The target is a DUF4926 domain-containing protein from Nocardiaceae.

Target sequence: MTVEDFGSRRTLSAEELLVVVGDYALVDQAGNQRGLIESVGQEGLSVVVTVAEDDGPVELSFAPDAQIVIEPYDGGKAPVVP

Starting antibody Fv, with heavy (H:) and light (L:) chains each numbered sequentially and unprefixed residues belonging to the target: VH: EVQLQESGPSLVKPSQTLSLTCSVTGDSVSSGYWSWIRKFPGNKLEYMGYIDFDGDTFYHPSLKSRISITRDTSKNQHYLQLSSVTTEDTATYYCANLLLTYWGEGTLVTVSA VL: DIVLTQSPATLSVTPGDSVSLSCRASQSVSSNLHWYQQKSHESPRLLIKYASTLESGIPSRFSGSGSGTDFTLSINSVETEDFGMYFCQQRTTRLFTFGGGTKLEIK

Here is the predicted structure of the unmutated complex.
């Protein structure tokens, strides 16, 4: 699977994620999209990333040089009408 | 180790377009974010913007109507163009990576009639 | 824009003196405040990242402190190679901004 086939999955260090706030979602180690990256901050020696998930914001902590997979956020593509 | 080097004309006339090249070695232009910064006389630094690994750009809002950052991945270079320059655009121009940990040597561009 | 205000504009000292340089932000930048040194005819060099973390290869006489809006760069026992400009810089948004600089010069 190529990044182009998957809508531009890329890897940034955690400290670089500020440039993708509001535009990209975090992808977890299993390859599943987490929520939109809402904010990136610093707490002590850690980069703190807030992602918007369906049941509320989640804070994740990383080392600054941690390699983070991201992909464009498309608002949860499934246009489900109950 | 990442190294960056600016090149281009040192003198530009008002109303013309300032055009600079940044040559990158030790990393690929297509895999990162690449920035332009300028330092005015009087030591004021201004972040001008970046180009990302997809070729998308972010520009300083005050420059958005006049600035273009582009790249040529086959030459491992990225470029700055600033149109309609005035003497107030006289500055030393630097290219750098996103986090501003690697800087080029800088090139002075003078805008003078 | 987040405005960074550095003071003093110029600091004249004798080698061996200890000094502190101030950077104040117009709004909180948390700890996302970084310090650069620029000597004549050189490019900026990163000294301190995230307010207080020394960059690799930077002498331990440099230190940083602060969070939020009020930050300090300290140089314990200034050496002759330390003279030059010092800038603070913030990265809380894509629009990075720099302070106006402090010139450290020999008395």
């Amino acid at each position: 699977m190529t990044v182009e086939d998957f809508g531009s999955r890329r890897t940034l260090s955690a400290e670089e994620l500020l440039v993708v706030v509001g535009d990209y979602a975090l992808v977890d180690q299993a390859g599943n999209q987490r929520g939109l990256i809402e904010s990136v901050g610093q707490e002590g020696l850690s980069v703190v990333v807030t992602v918007a998930e369906d049941d509320g914001p989640v804070e994740l902590s990383f080392a600054p040089d941690a390699q983070i997979v991201i992909e464009p956020y498309d608002g949860g593509k499934a246009p489900v009408v109950p | 180790e990442v190294q960056l080097q600016e090149s281009g004309p040192s003198l530009v006339k008002p109303s013309q377009t300032l055009s600079l090249t940044c040559s990158v070695t030790g990393d690929s232009v297509s895999s990162g974010y690449w920035s332009w910064i300028r330092k005015f006389p009087g030591n004021k630094l201004e972040y001008m913007g970046y180009i990302d690994f997809d070729g998308d750009t972010f520009y300083h809002p005050s420059l958005k109507s006049r600035i273009s950052i582009t790249r040529d991945t086959s030459k491992n270079q990225h470029y700055l163009q600033l149109s309609s320059v005035t003497t107030e655009d006289t500055a030393t121009y630097y290219c750098a990576n996103l986090l501003l940990t690697y800087w080029g040597e800088g090139t002075l561009v003078t805008v003078s009639a | 824009d987040i405005v960074l205000t550095q003071s003093p504009a110029t600091l004249s000292v004798t080698p061996g003196d200890s000094v502190s340089l101030s950077c104040r932000a117009s709004q909180s930048v948390s700890s996302n405040l970084h310090w650069y040194q620029q000597k004549s005819h050189e490019s900026p060099r990163l000294l301190i990242k995230y307010a207080s973390t020394l960059e690799s290869g930077i002498p331990s006489r440099f230190s940083g402190s602060g969070s939020g809006t009020d930050f300090t760069l300290s140089i314990n026992s200034v050496e002759t190679e330390d003279f030059g400009m010092y800038f603070c810089q913030q990265r809380t948004t894509r629009l990075f901004t720099f302070g106006g600089g402090t010139k450290l010069e020999i008395k």

Nothing here rests on measurement, as every structure and outcome is a computed prediction.

Would H:Y50M with H:F53R be expected to raise or lower binding relative to the starting design, which is the first template?

Result: Lower it, most likely. In CDR-H2 of the template, H:Tyr50 rests against the target's Val19 and H:Phe53 against Arg10. The mutant has no reliable pose. Losing two rings and bringing a positive charge near Arg10 could both hurt, but the swaps cannot be judged separately.

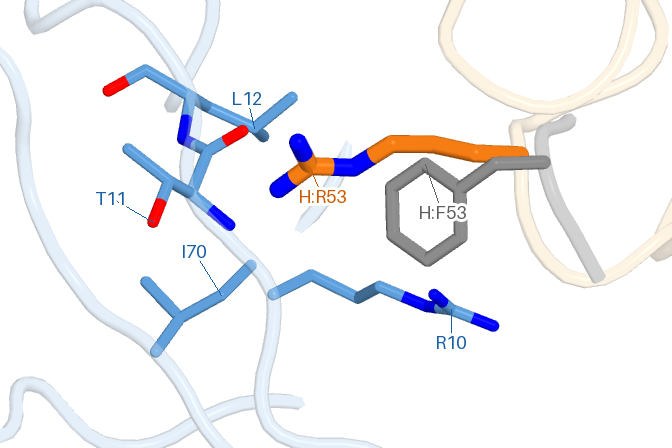
H:F53R laid onto the template's pose near Arg10, Leu12 and Ile70, with the old side chain gray, the new one orange and target residues blue. Here and below, any dashes link polar atoms that lie close in one sampled model; some don't hold up in repeat predictions, and the text doesn't count them.

Does H:L98N with L:R94N favour or disfavour binding?

Result: The pair is predicted to disfavour it strongly. H:Leu98 in CDR-H3 lies against Glu16 and Val19 on a target helix, while L:Arg94 in CDR-L3 touches Val19 and hydrogen-bonds to its backbone. The mutant cannot be placed with confidence. Short, polar asparagines probably cover this valine poorly.

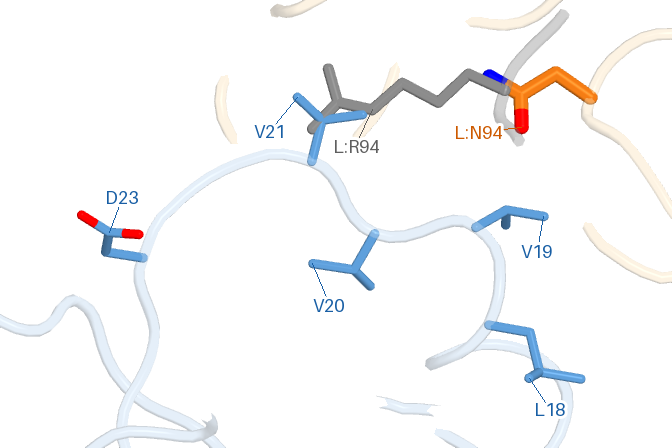
L:R94N with the target's Leu18, Val19, Val20, Val21 and Asp23.

Would you keep the H:F53E mutant or drop it?

Result: Drop it; predicted binding suffers. Glutamate looks like a partner for Arg10, but neighbouring H:Asp54 already supplies that salt bridge, and no dependable pose emerges. A ring lying against the arginine seems more useful than a second negative charge.

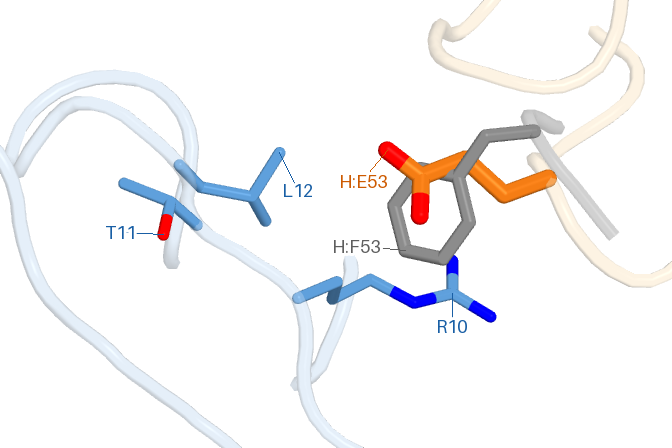
H:F53E with the target's Arg10, Thr11 and Leu12.

Would H:F53H with L:R94E be expected to raise or lower binding?

Result: Most likely lower it, by a wide margin. The pose is too uncertain to show new contacts. Histidine offers Arg10 a smaller, more polar ring, and glutamate cannot donate the hydrogen bond that L:Arg94 gives to the Val19 backbone. Either change could be responsible.

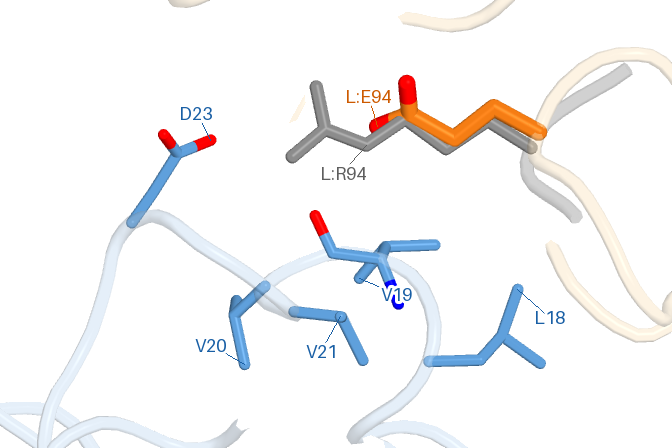
L:R94E laid onto the template's pose, near the target's Leu18, Val19, Val21 and Asp23.

Does H:G32K with H:Y33L favour or disfavour binding?

Result: The pair is predicted to favour it strongly, and this mutant becomes the template. In CDR-H1, neither H:Gly32 nor H:Lys32 holds a steady contact with the target. H:Tyr33 touched Leu12 and Val19; H:Leu33 touches only Val19, and H:Phe53 now reaches Leu12. The smaller side chain may let this nonpolar patch fit together better, although lysine could also contribute by altering the loop.

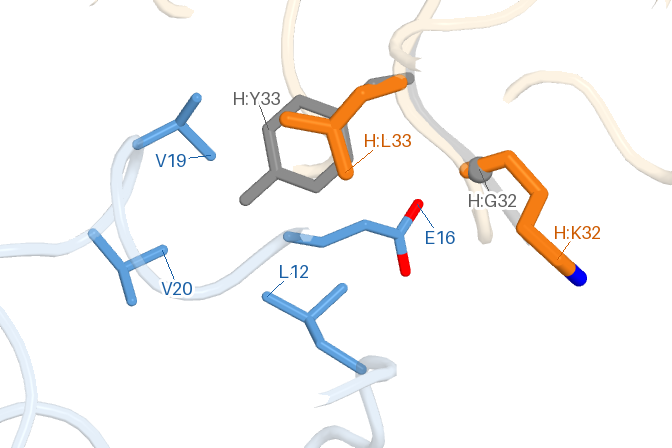
H:Y33L and H:G32K with the target's Leu12, Glu16, Val19 and Val20.

Would you keep or drop a mutant carrying H:F53I and H:L99D?

Result: Drop it; predicted binding suffers badly. In the template, H:Phe53 spans Arg10, Leu12 and Tyr24 on the target's strands, and H:Leu99 in CDR-H3 lies against Glu15 and Glu16. The mutant finds no convincing pose. Aspartate may be repelled by the glutamates, and isoleucine lacks the broad face of a ring.

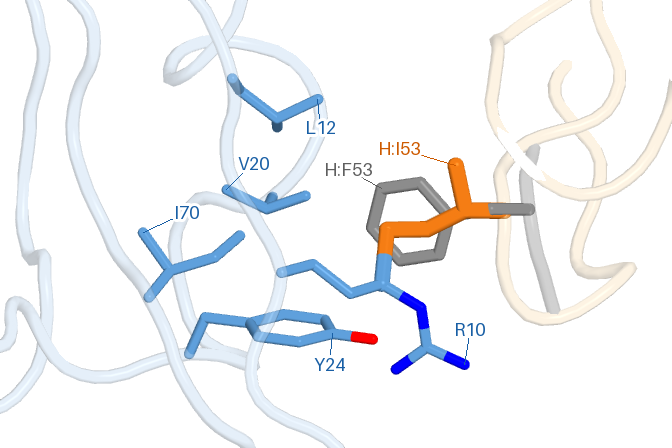
H:F53I with the target's Arg10, Leu12, Val20, Tyr24 and Ile70.

Would L:T92G be expected to raise or lower binding?

Result: Lower it sharply, most likely. Threonine and glycine at this CDR-L3 position both merely graze Leu18, so the contacts do not explain the loss. Glycine may loosen the loop that presents L:Arg91 and L:Arg94 to the target.

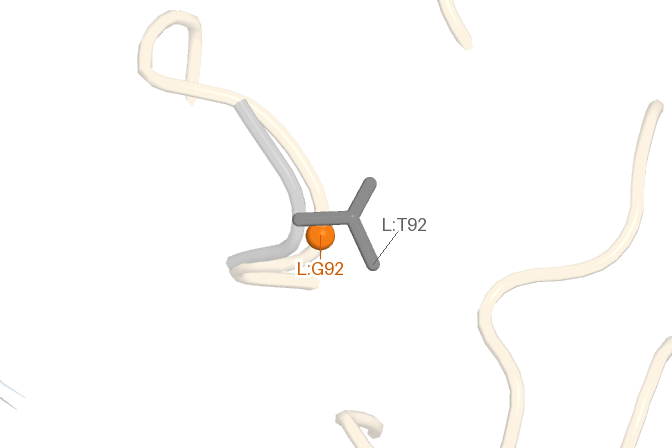
L:T92G, with no target residue close enough to be drawn.

Does H:L99I favour or disfavour binding?

Result: It favours binding in the prediction, and joins H:G32K and H:Y33L in the template. Leucine touched Glu15 and Glu16, whereas isoleucine touches only Glu15. Elsewhere, L:Asn32 gains contact with Gln42, and L:Tyr50 with Leu45. Isoleucine is just as nonpolar but branches closer to the backbone, which may let the light chain settle nearer the target.

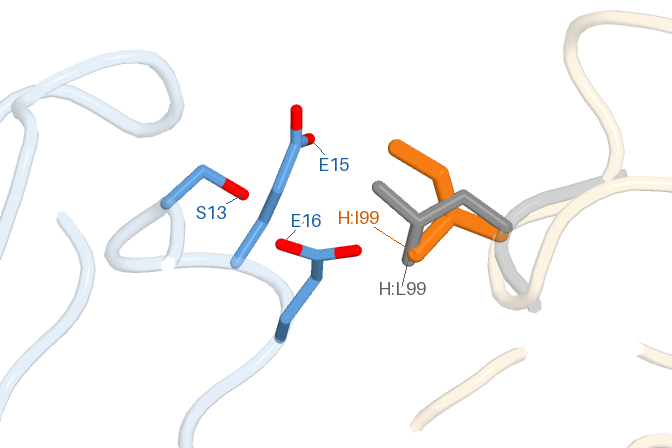
H:L99I with the target's Ser13, Glu15 and Glu16.

Would you keep the H:I99R mutant or drop it?

Result: Drop it; predicted binding falls steeply. Arginine might seem a match for Glu15, which H:Ile99 touches, yet the mutant has no trustworthy pose. Glu15 already pairs with L:Arg91, and this spot may have room only for a compact, uncharged side chain.

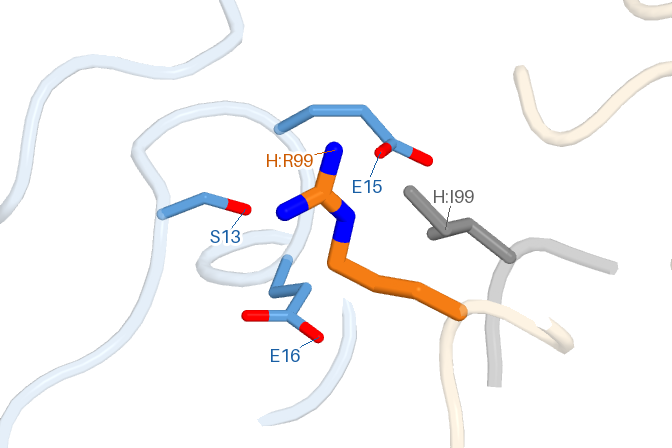
H:I99R with the target's Ser13, Glu15 and Glu16.

Would H:F53T be expected to raise or lower binding?

Result: Lower it greatly, in all likelihood. Threonine touches Arg10 and hydrogen-bonds to it, but gives up the ring's contacts with Leu12 and Tyr24. L:Tyr50 also loses Leu45, and L:Arg94 picks up Leu18 while losing its bond to the Val19 backbone. One new hydrogen bond apparently cannot replace broad nonpolar contact.

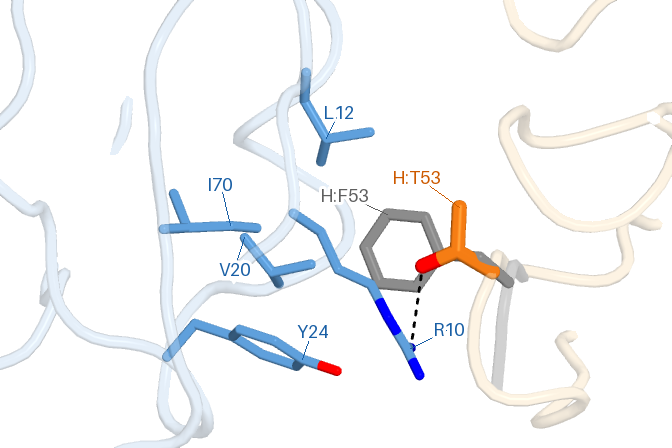
H:F53T with the target's Arg10, Leu12, Val20, Tyr24 and Ile70.

Does L:R91Y favour or disfavour binding?

Result: It is predicted to disfavour binding. The salt bridge from this CDR-L3 arginine to Glu15 becomes a hydrogen bond from tyrosine. L:Lys49 forms its own salt bridge to Glu15, but L:Asn32 loses Gln42. The glutamate seems better served by the original charge pairing.

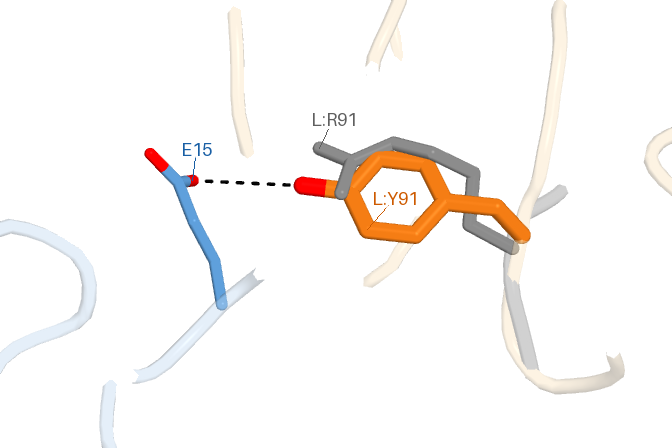
L:R91Y with the target's Glu15.

Would you keep the H:S31D mutant or drop it?

Result: Either way; predicted binding hardly shifts, and the template retains serine. H:Ser31 in CDR-H1 has no steady target contact, and aspartate only brushes Arg10. The backbone of H:Phe53 gains a hydrogen bond to Arg10, with no evident benefit. The position is probably too peripheral for the charge to matter.

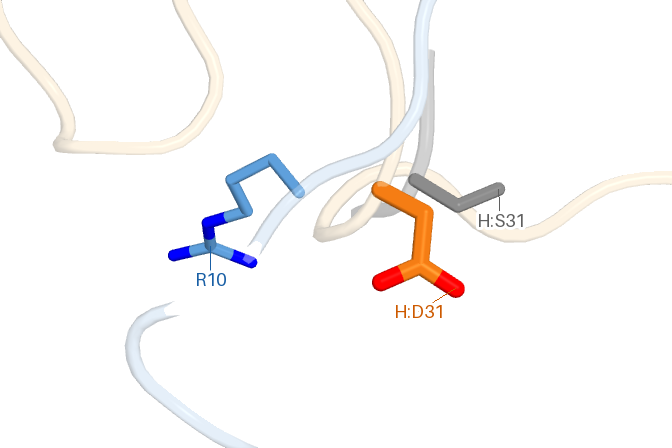
H:S31D with the target's Arg10.

Would H:L98H be expected to raise or lower binding?

Result: Lower it, most likely. Leucine touched both Glu16 and Val19; histidine keeps Glu16 and hydrogen-bonds to it, but leaves Val19. L:Arg94 also loses its contact and backbone bond with Val19, touching Leu18 instead. Nonpolar cover for the valine appears to be worth more than the added polar bond.

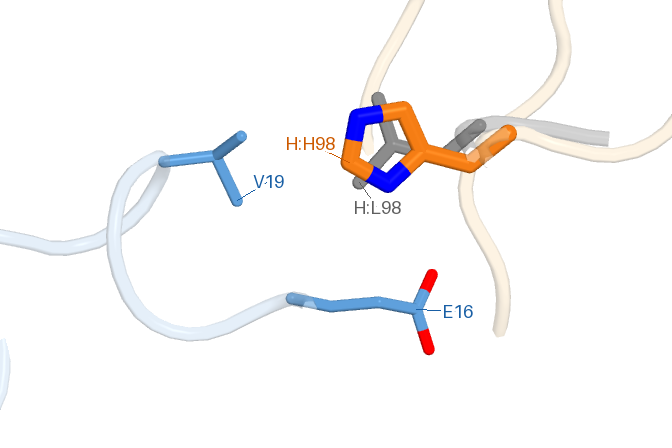
H:L98H with the target's Glu16 and Val19.

Does H:F53Y with L:S30Y favour or disfavour binding?

Result: The pair is predicted to disfavour it heavily. In the template, L:Ser30 in CDR-L1 touches Gln42 and hydrogen-bonds to its backbone. The mutant's pose is unresolved. A bulky tyrosine may not fit in the serine's place, and the hydroxyl on H:Tyr53 may disturb the fit around Arg10, Leu12 and Tyr24.

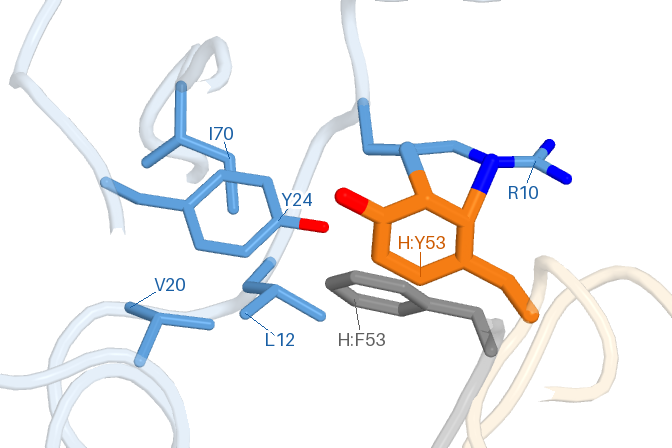
H:F53Y with the target's Arg10, Leu12, Val20, Tyr24 and Ile70.

Would you keep or drop a mutant carrying H:D54Y and L:Y50F?

Result: Drop it; binding is modelled as weaker. H:Asp54 made a salt bridge to Arg10 and a hydrogen bond to Tyr24. Tyrosine trades these for a bond to the Ser8 backbone and contacts with Arg10, Tyr24 and Pro72. In CDR-L2, L:Phe50 still touches Glu15, Gln42 and Pro64, but loses Leu45 and the hydrogen bond to Glu15.

Elsewhere, L:Lys49 pairs with Glu15 and H:Ile99 reaches Glu16, while contacts from H:Phe53 to Tyr24, L:Ser30 to Gln42 and L:Ser31 to Gly44 disappear. The lost polar bonds plausibly outweigh the gains, though neither swap is tested alone.

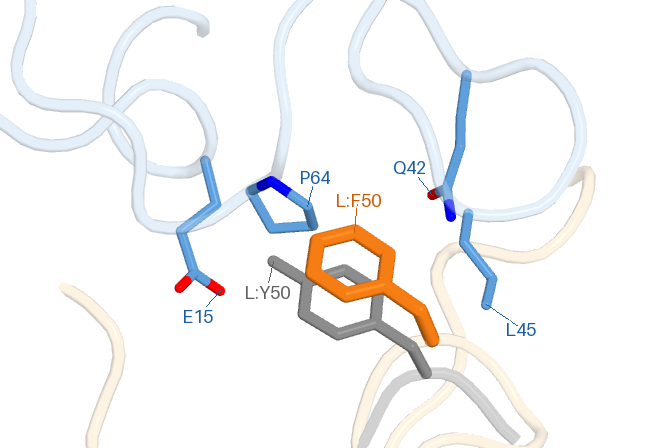
L:Y50F with the target's Glu15, Gln42, Leu45 and Pro64.

Would H:F53Y with H:I99L be expected to raise or lower binding?

Result: Most likely lower it, and by a lot. H:Tyr53 keeps Arg10 and Leu12 but loses Tyr24, while the restored H:Leu99 touches Glu16 again alongside Glu15. The light chain gives up three contacts: L:Ser31 with Gly44, L:Asn32 with Gln42 and L:Tyr50 with Leu45. Leucine has already fared worse than isoleucine here, so both swaps may contribute.

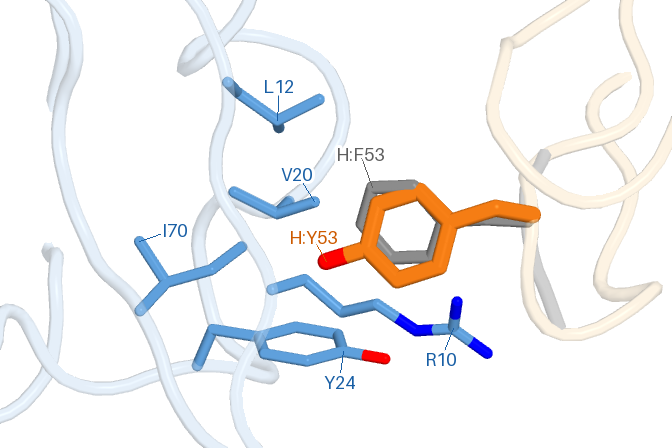
H:F53Y with the target's Arg10, Leu12, Val20, Tyr24 and Ile70.

Does H:F53Y with L:T93N favour or disfavour binding?

Result: The prediction is strongly unfavourable. In CDR-L3, L:Asn93 only skims Leu18, as threonine did. H:Tyr53 again holds Arg10 and Leu12 without Tyr24, and the same three light-chain contacts vanish even with H:Ile99 in place. That repetition casts suspicion on the tyrosine's hydroxyl, although H:F53Y is never tried by itself.

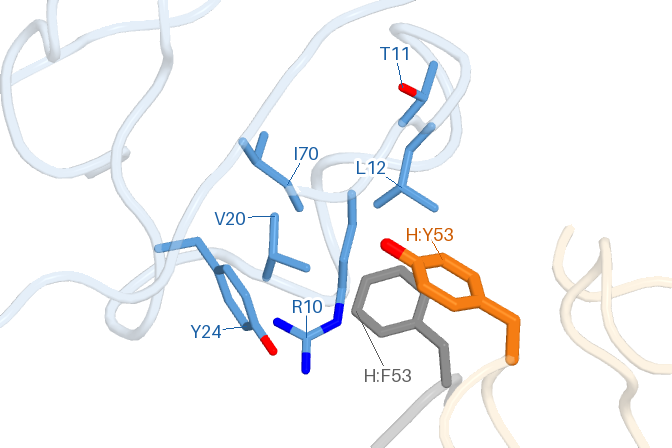
H:F53Y with the target's Arg10, Thr11, Leu12, Val20, Tyr24 and Ile70.

The best design overall carries H:G32K, H:Y33L and H:L99I. It is predicted to bind far better than the starting design, with moderate confidence in its modelled interface.

Final sequence: VH: EVQLQESGPSLVKPSQTLSLTCSVTGDSVSSKLWSWIRKFPGNKLEYMGYIDFDGDTFYHPSLKSRISITRDTSKNQHYLQLSSVTTEDTATYYCANLILTYWGEGTLVTVSA VL: DIVLTQSPATLSVTPGDSVSLSCRASQSVSSNLHWYQQKSHESPRLLIKYASTLESGIPSRFSGSGSGTDFTLSINSVETEDFGMYFCQQRTTRLFTFGGGTKLEIK

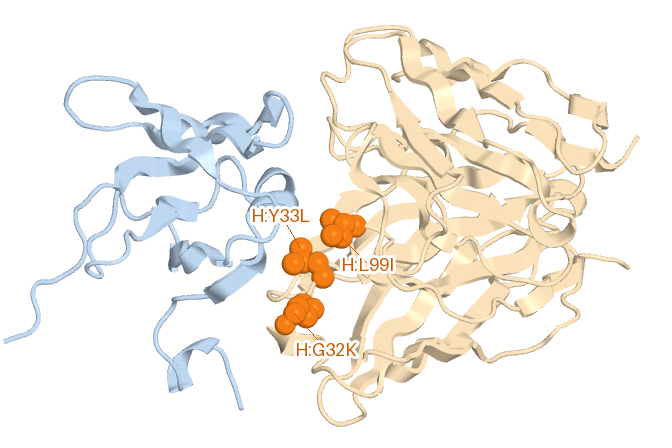
The final complex, with the target pale blue, the binder pale orange and the side chains that differ from the start as orange spheres.

On the target's strands, the predictions favour phenylalanine at H:53, spread across Arg10, Leu12 and Tyr24, with H:Asp54 beside it to pair with Arg10. Around Val19 on the helix, they favour nonpolar contact from H:Leu98 and H:Tyr50, together with L:Arg94 bonding to the backbone of Val19 and Val21. H:Lys32 and H:Leu33 are supported only as a pair.

At Glu15, the preferred combination is a compact isoleucine at H:99, a positive charge at L:91 and a hydrogen-bonding tyrosine at L:50. That tyrosine also joins the small, polar L:Ser30, L:Ser31 and L:Asn32 in covering Gln42, Gly44, Leu45 and Pro64.

The predictions argue against every replacement tried for H:Phe53, polar residues at H:98, charges at H:99 and glycine at L:92. Above all, they discourage giving up well-fitted nonpolar contact for an extra hydrogen bond or a charge that only looks complementary.